User: The target is acyl carrier protein from Pseudoxanthomonas: MNEKDRILDRLRTMLQERFDADPNQVTEETKLSQLGVDSILMADMMIDIESDLDFTFKTLDLPKNPSVGDVVRLIQESMQPAG
The starting design is a 66-residue minibinder: SPEEELRILRRVLGFFIPVLGEYLPQALEAAARYGELSEEEKEREALRKRAAERFVAYIERRLAAQ

Backbone model:
């Protein structure tokens, strides 16, 4: 299983546990707003993702109304070594 | 380098400050209408409040580490 699939599965688990989102309906195209996740709840989940995946976000540059895929890409970008 | 760390911190704070700016007015409105909220809405407001508390603590930890 690749890194992207692991990250997506971790997000699905968090969304299910915290917001009762059906993991079978969560794809990269799913908007967090569709799941009832506003910006403060998204920030809270991203803080937990740092601890769960043992990294620190380099930037939190997300578009307005981000999708699950946008969060996955940001995590992947932050986990890449600098050099 | 301390300059790179400051730049990263400024971008992190640039995200977090607007998040609090959206949260606070929404929290005040929900508090004013608390008796009109459904059980689901009350649960959601509790989650948002806990998230805001953790968010502030997180910012404090990021600042202390710099």
Where do they meet?

Expert: All structures and binding outcomes here come from computation, not measurement. Two binder helices cover a hydrophobic patch that includes target Ile40, Met42, Ala43, Ile47 and Leu60. Along its rim lie target Ser39 and the acidic Asp38, Asp44, Asp48 and Glu50.

User: What is your verdict on histidine in place of the binder's Phe16, with tyrosine in place of Leu47?

Expert: A predicted hindrance. On the second helix, Tyr47 gains packing against target Leu41 and a hydrogen bond to target Asp44. On the first, His16 loses target Leu60, while binder Arg62 loses its salt bridge to target Glu50. Neither mutation can be blamed alone.

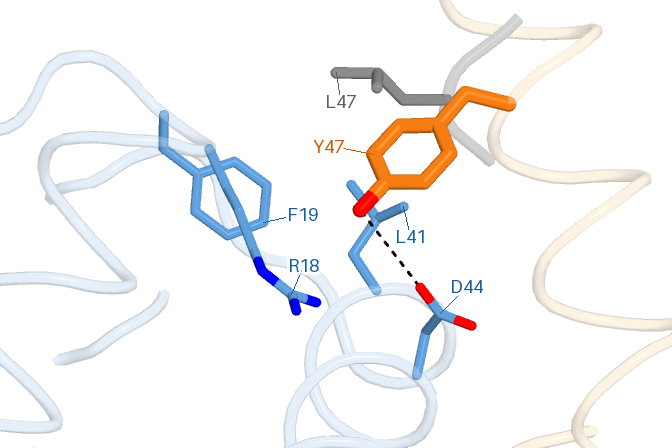
Tyrosine (orange) in place of Leu47 (gray), with target Arg18, Phe19, Leu41 and Asp44 (blue). These views use one predicted model apiece and draw its polar contacts as dashes; the discussion ignores those that don't recur across predictions.

User: Rate isoleucine in place of Val19, with arginine in place of Leu47.

Expert: Beneficial, by prediction, making this the best design so far. Ile19, on the first helix, keeps valine's packing against target Ser39 and Ile40. Where leucine grazes target Leu41, Arg47 hydrogen-bonds to the backbone of target Arg18. Either could account for the gain, and both carry forward.

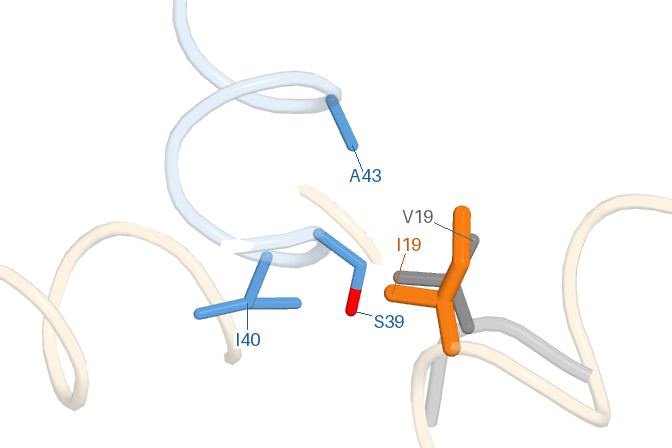
Isoleucine in place of Val19, with target Ser39, Ile40 and Ala43.

User: Say whether glutamine in place of Phe16, with alanine in place of Glu22, hurts or helps.

Expert: Hurts, as modelled. These first-helix positions lose, respectively, packing against target Leu60 and a hydrogen bond to target Ser39. Binder Arg44 also loses its salt bridge to target Asp38.

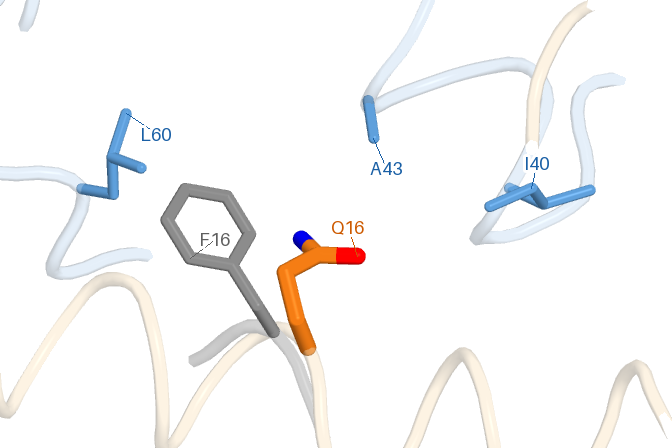
Glutamine in place of Phe16, with target Ile40, Ala43 and Leu60.

User: Is tyrosine in place of Glu22 a help, a hindrance or neither?

Expert: A computed hindrance. The ring only brushes target Ser39, suggesting that bulk is a poor substitute for glutamate's hydrogen bond.

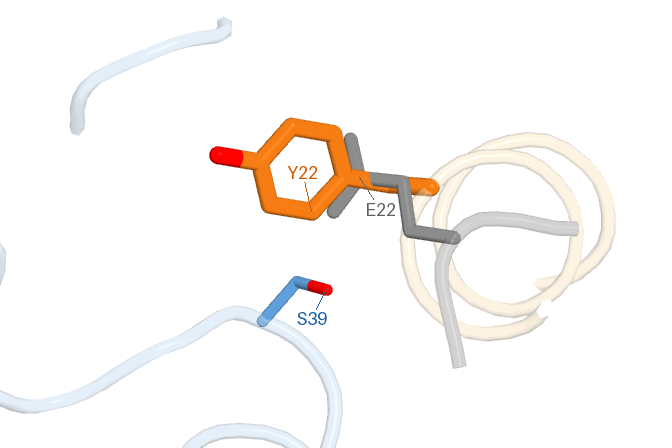
Tyrosine in place of Glu22, with target Ser39.

User: How does histidine in place of Arg54 rate?

Expert: Neutral, by prediction, so arginine stays. This second-helix position trades salt bridges with target Asp44 and Asp48 for a hydrogen bond to that Asp44 and packing against target Ile47, which may roughly compensate.

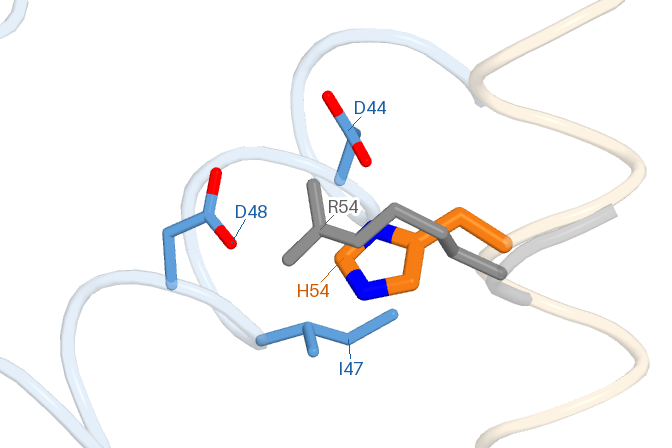
Histidine in place of Arg54, with target Asp44, Ile47 and Asp48.

User: Does tyrosine in place of Arg54 hurt or help?

Expert: It is predicted to hurt greatly. No reliable bound arrangement emerges, so its contacts are unknown. Perhaps a large neutral ring suits this acidic rim less than arginine or the smaller histidine does.

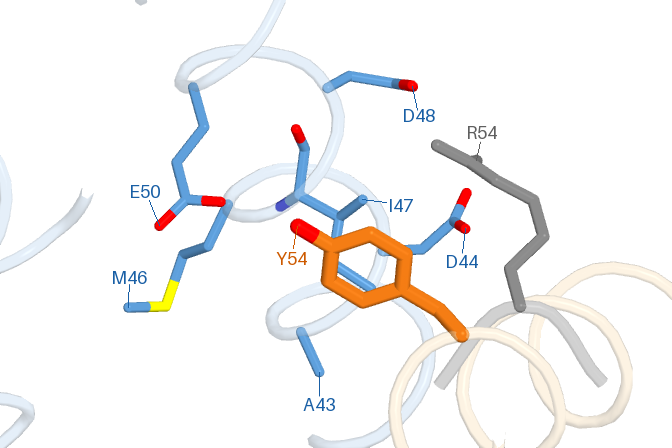
Tyrosine in place of Arg54, laid onto the earlier design's pose, with target Asp44, Ile47 and Asp48.

User: Your verdict on phenylalanine in place of Tyr23?

Expert: A hindrance, as modelled. Tyrosine, on the first helix, rests against target Ile40, whereas phenylalanine hardly reaches it. The hydroxyl may help seat the ring.

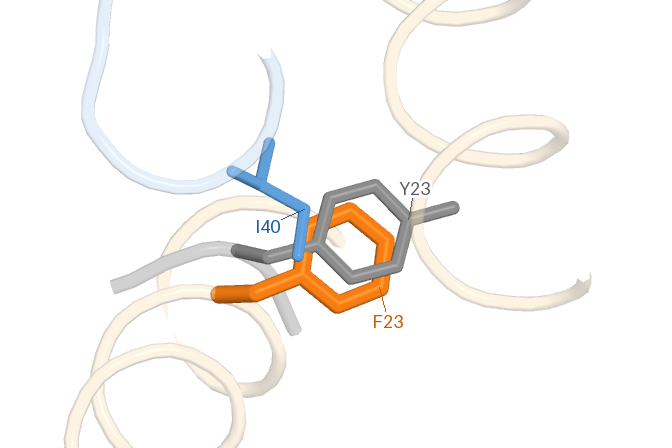
Phenylalanine in place of Tyr23, with target Ile40.

User: Rate leucine in place of Ala52.

Expert: Neutral, as computed, so alanine stays. Both meet target Ile40 from the second helix. Binder Phe16 loses target Leu60, with little apparent net cost.

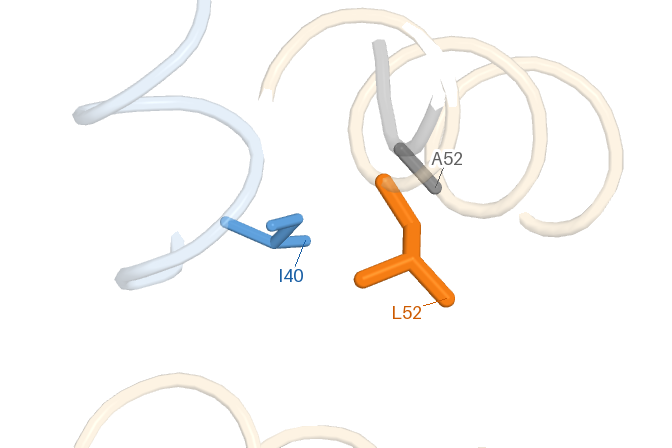
Leucine in place of Ala52, with target Ile40.

User: Say whether leucine in place of Phe16 hurts or helps.

Expert: Neither, by prediction, and phenylalanine remains. Leucine preserves the packing against target Leu60, suggesting that a hydrophobic side chain suffices without being aromatic.

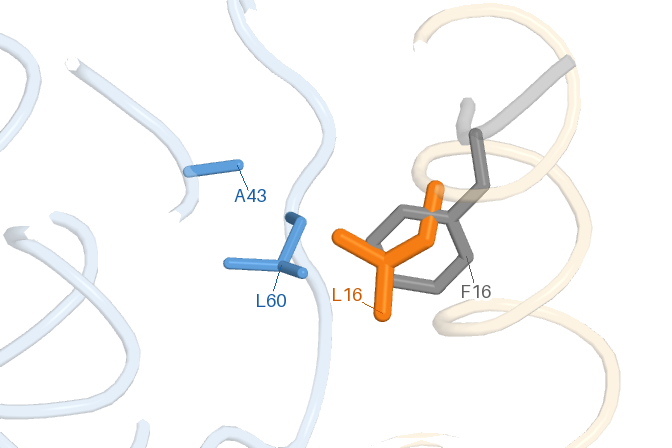
Leucine in place of Phe16, with target Ala43 and Leu60.

User: Could you give a verdict on leucine in place of Ala51?

Expert: A large predicted hindrance. This second-helix alanine sits against target Ile40 and Asp44. Leucine adds target Ala43, and binder Arg11 and Phe15 gain contacts. However, binder Arg44 and Arg47 lose their hydrogen bonds to the target backbone, and binder Arg48 its salt bridge to target Asp38. The bulk probably shifts the helix.

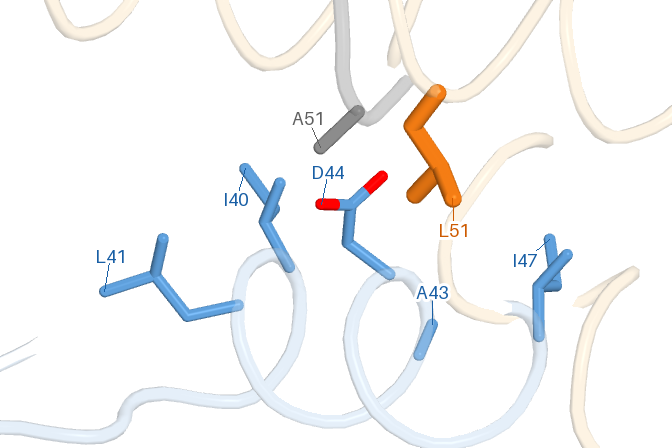
Leucine in place of Ala51, with target Ile40, Ala43 and Asp44.

User: Rate glutamate in place of Tyr23.

Expert: Very harmful, as modelled, with no dependable placement on the target. Plausibly, glutamate covers target Ile40 less well than the ring does and brings negative charge toward an acidic surface.

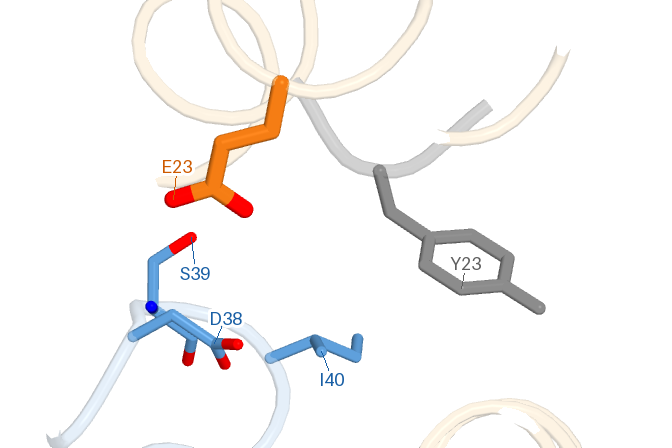
Glutamate in place of Tyr23, laid onto the earlier design's pose, with target Asp38, Ser39 and Ile40.

User: Does threonine in place of Glu22 hurt or help?

Expert: Hurts badly, by prediction. The hydrogen bond to target Ser39 fades to a light touch, perhaps because threonine is shorter. Binder Arg44 also loses its links to target Gly36 and Asp38.

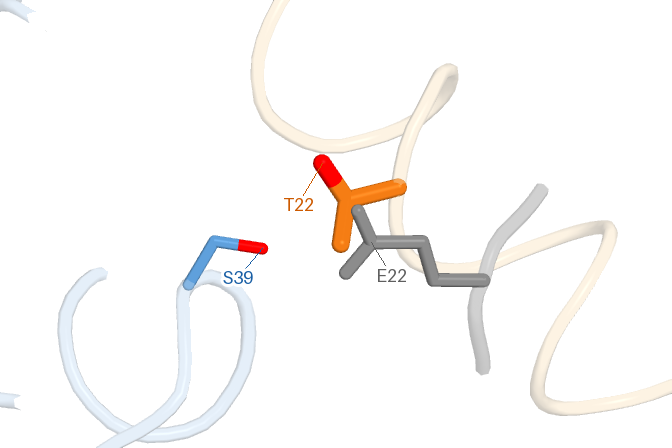
Threonine in place of Glu22, with target Ser39.

User: Your verdict on tyrosine in place of Ile19, with asparagine in place of Glu22?

Expert: A major computed hindrance. Tyr19 exchanges target Ile40 for target Met42, and Asn22 loses the hydrogen bond to target Ser39. Target Asp38 gains packing from binder Arg48 but loses its salt bridge with binder Arg44. The two mutations' effects cannot be separated.

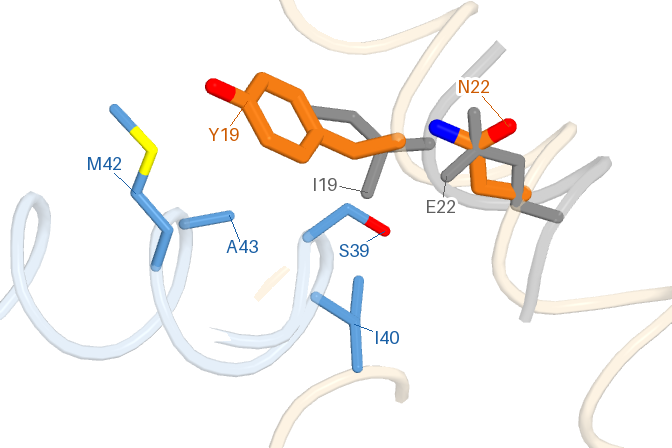
Tyrosine in place of Ile19 and asparagine in place of Glu22, with target Ser39, Ile40, Met42 and Ala43.

User: How would you rate serine in place of Ile19?

Expert: Very harmful, the predictions say. Serine still meets target Ser39 but loses target Ile40, probably being too small and polar to cover it.

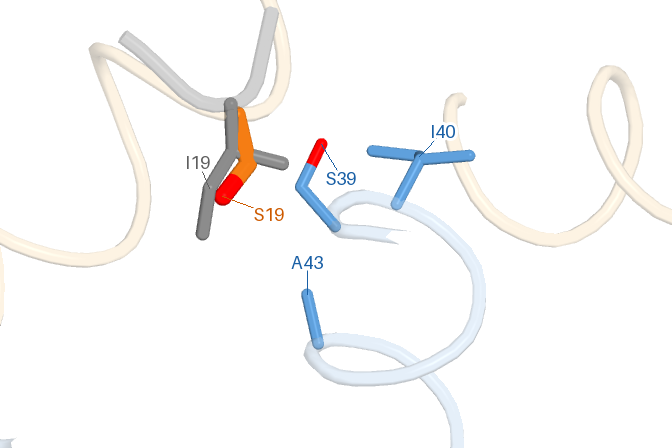
Serine in place of Ile19, with target Ser39, Ile40 and Ala43.

User: Say whether methionine in place of Glu22 hurts or helps.

Expert: Hurts, as modelled. Methionine gives up the bond to target Ser39 and finds no lasting contact, so length alone seems not to replace the carboxylate.

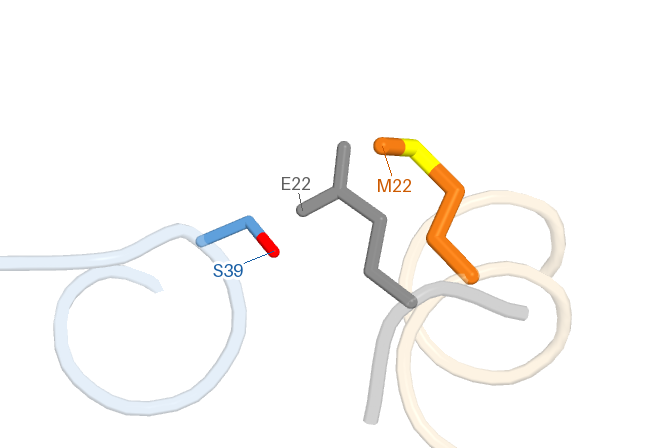
Methionine in place of Glu22, with target Ser39.

User: Is threonine in place of Val12 a help, a hindrance or neither?

Expert: A predicted help, and this variant becomes the best design so far. On the first helix, valine makes no consistent target contact and threonine merely grazes target Leu60, so the contacts do not explain the gain.

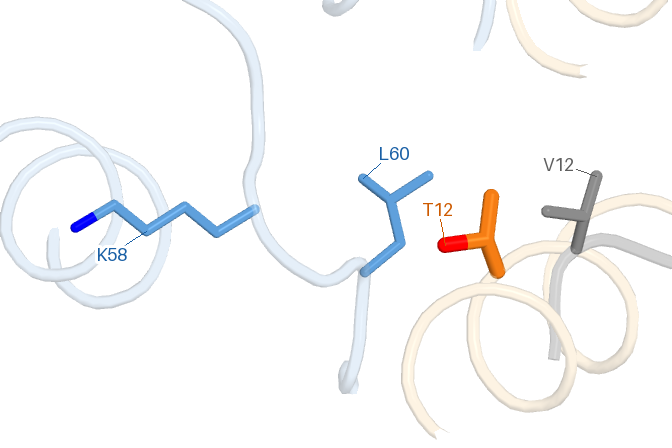
Threonine in place of Val12, with target Lys58 and Leu60.

User: Rate isoleucine in place of Phe55.

Expert: Beneficial, as computed, so it carries forward. This second-helix position keeps target Ile40 and Ala43 and adds target Ile47. Binder Ile8, Thr12 and Phe15 gain packing against target Lys58, Leu60 and Ala43, respectively. The smaller side chain may let the helices settle, outweighing the lost contacts of binder Phe16, Glu22 and Arg62 with target Leu60, Ser39 and Glu50.

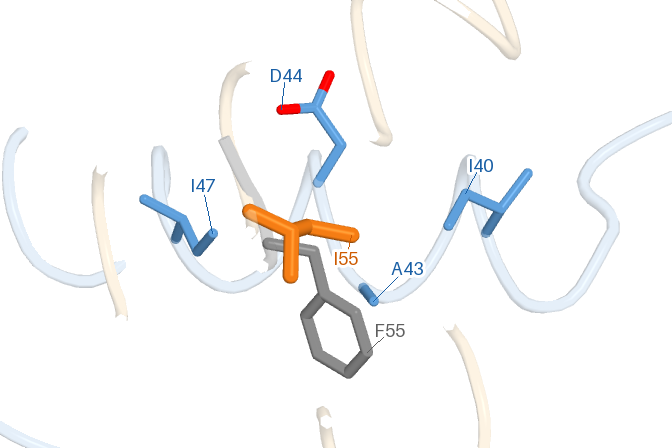
Isoleucine in place of Phe55, with target Ile40, Ala43, Asp44 and Ile47.

User: Does valine in place of Ala51 hurt or help?

Expert: Hurts greatly, by prediction. Valine keeps target Ile40 and Asp44 and, like binder Arg47, gains target Leu41. But binder Thr12, Ala52 and Arg54 lose packing against target Leu60, Ile40 and Asp44, respectively. Even modest bulk here seems to disturb the fit.

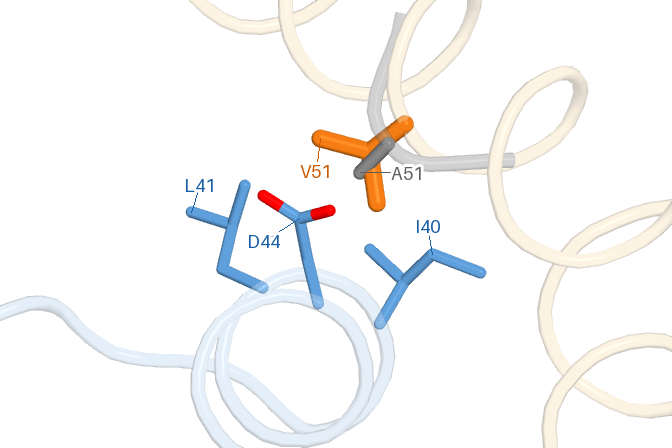
Valine in place of Ala51, with target Ile40, Leu41 and Asp44.

User: Which design is best overall, and what does this target want?

Expert: The best carries Thr12, Ile19, Arg47 and Ile55: SPEEELRILRRTLGFFIPILGEYLPQALEAAARYGELSEEEKEREARRKRAAERIVAYIERRLAAQ
It is predicted to bind far better than the start, with a confidently modelled interface.

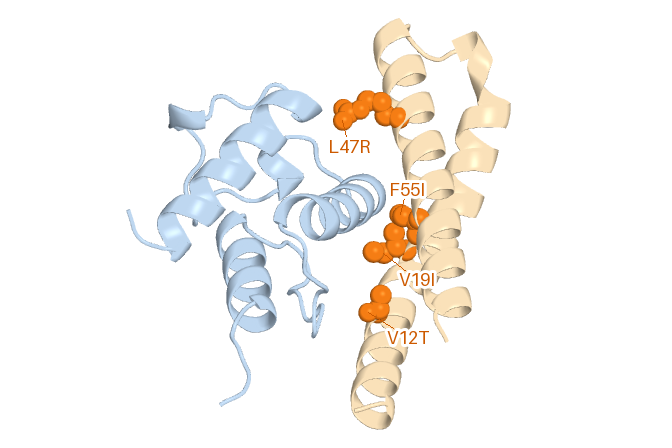
The final complex, with the target pale blue, the binder pale orange and the changed side chains as orange spheres.

The predictions favor hydrophobic cover for target Ile40, Ala43 and Ile47, shared among binder Phe16, Ile19, Tyr23 and Ile55, with binder Phe15 extending over target Met42 and Leu60. Leucine is tolerated at binder positions 16 and 52, but position 51 favors little alanine.

At the rim, they favor arginines: binder Arg44 and Arg48 pair with target Asp38, binder Arg54 pairs with target Asp44 and Asp48, and binder Arg47 bonds to the target backbone. Binder Tyr58 adds a hydrogen bond to target Glu50. Threonine is preferred to valine at binder position 12. Glutamate beats every replacement tried at 22, although its hydrogen bond is absent from the final design and may not be the whole reason.

On the binder, the predictions argue against extra bulk at 51, a small polar residue at 19, tyrosine at 54, and phenylalanine or especially glutamate at 23. They also suggest that a new local contact is a poor bargain when it dislodges important ones elsewhere.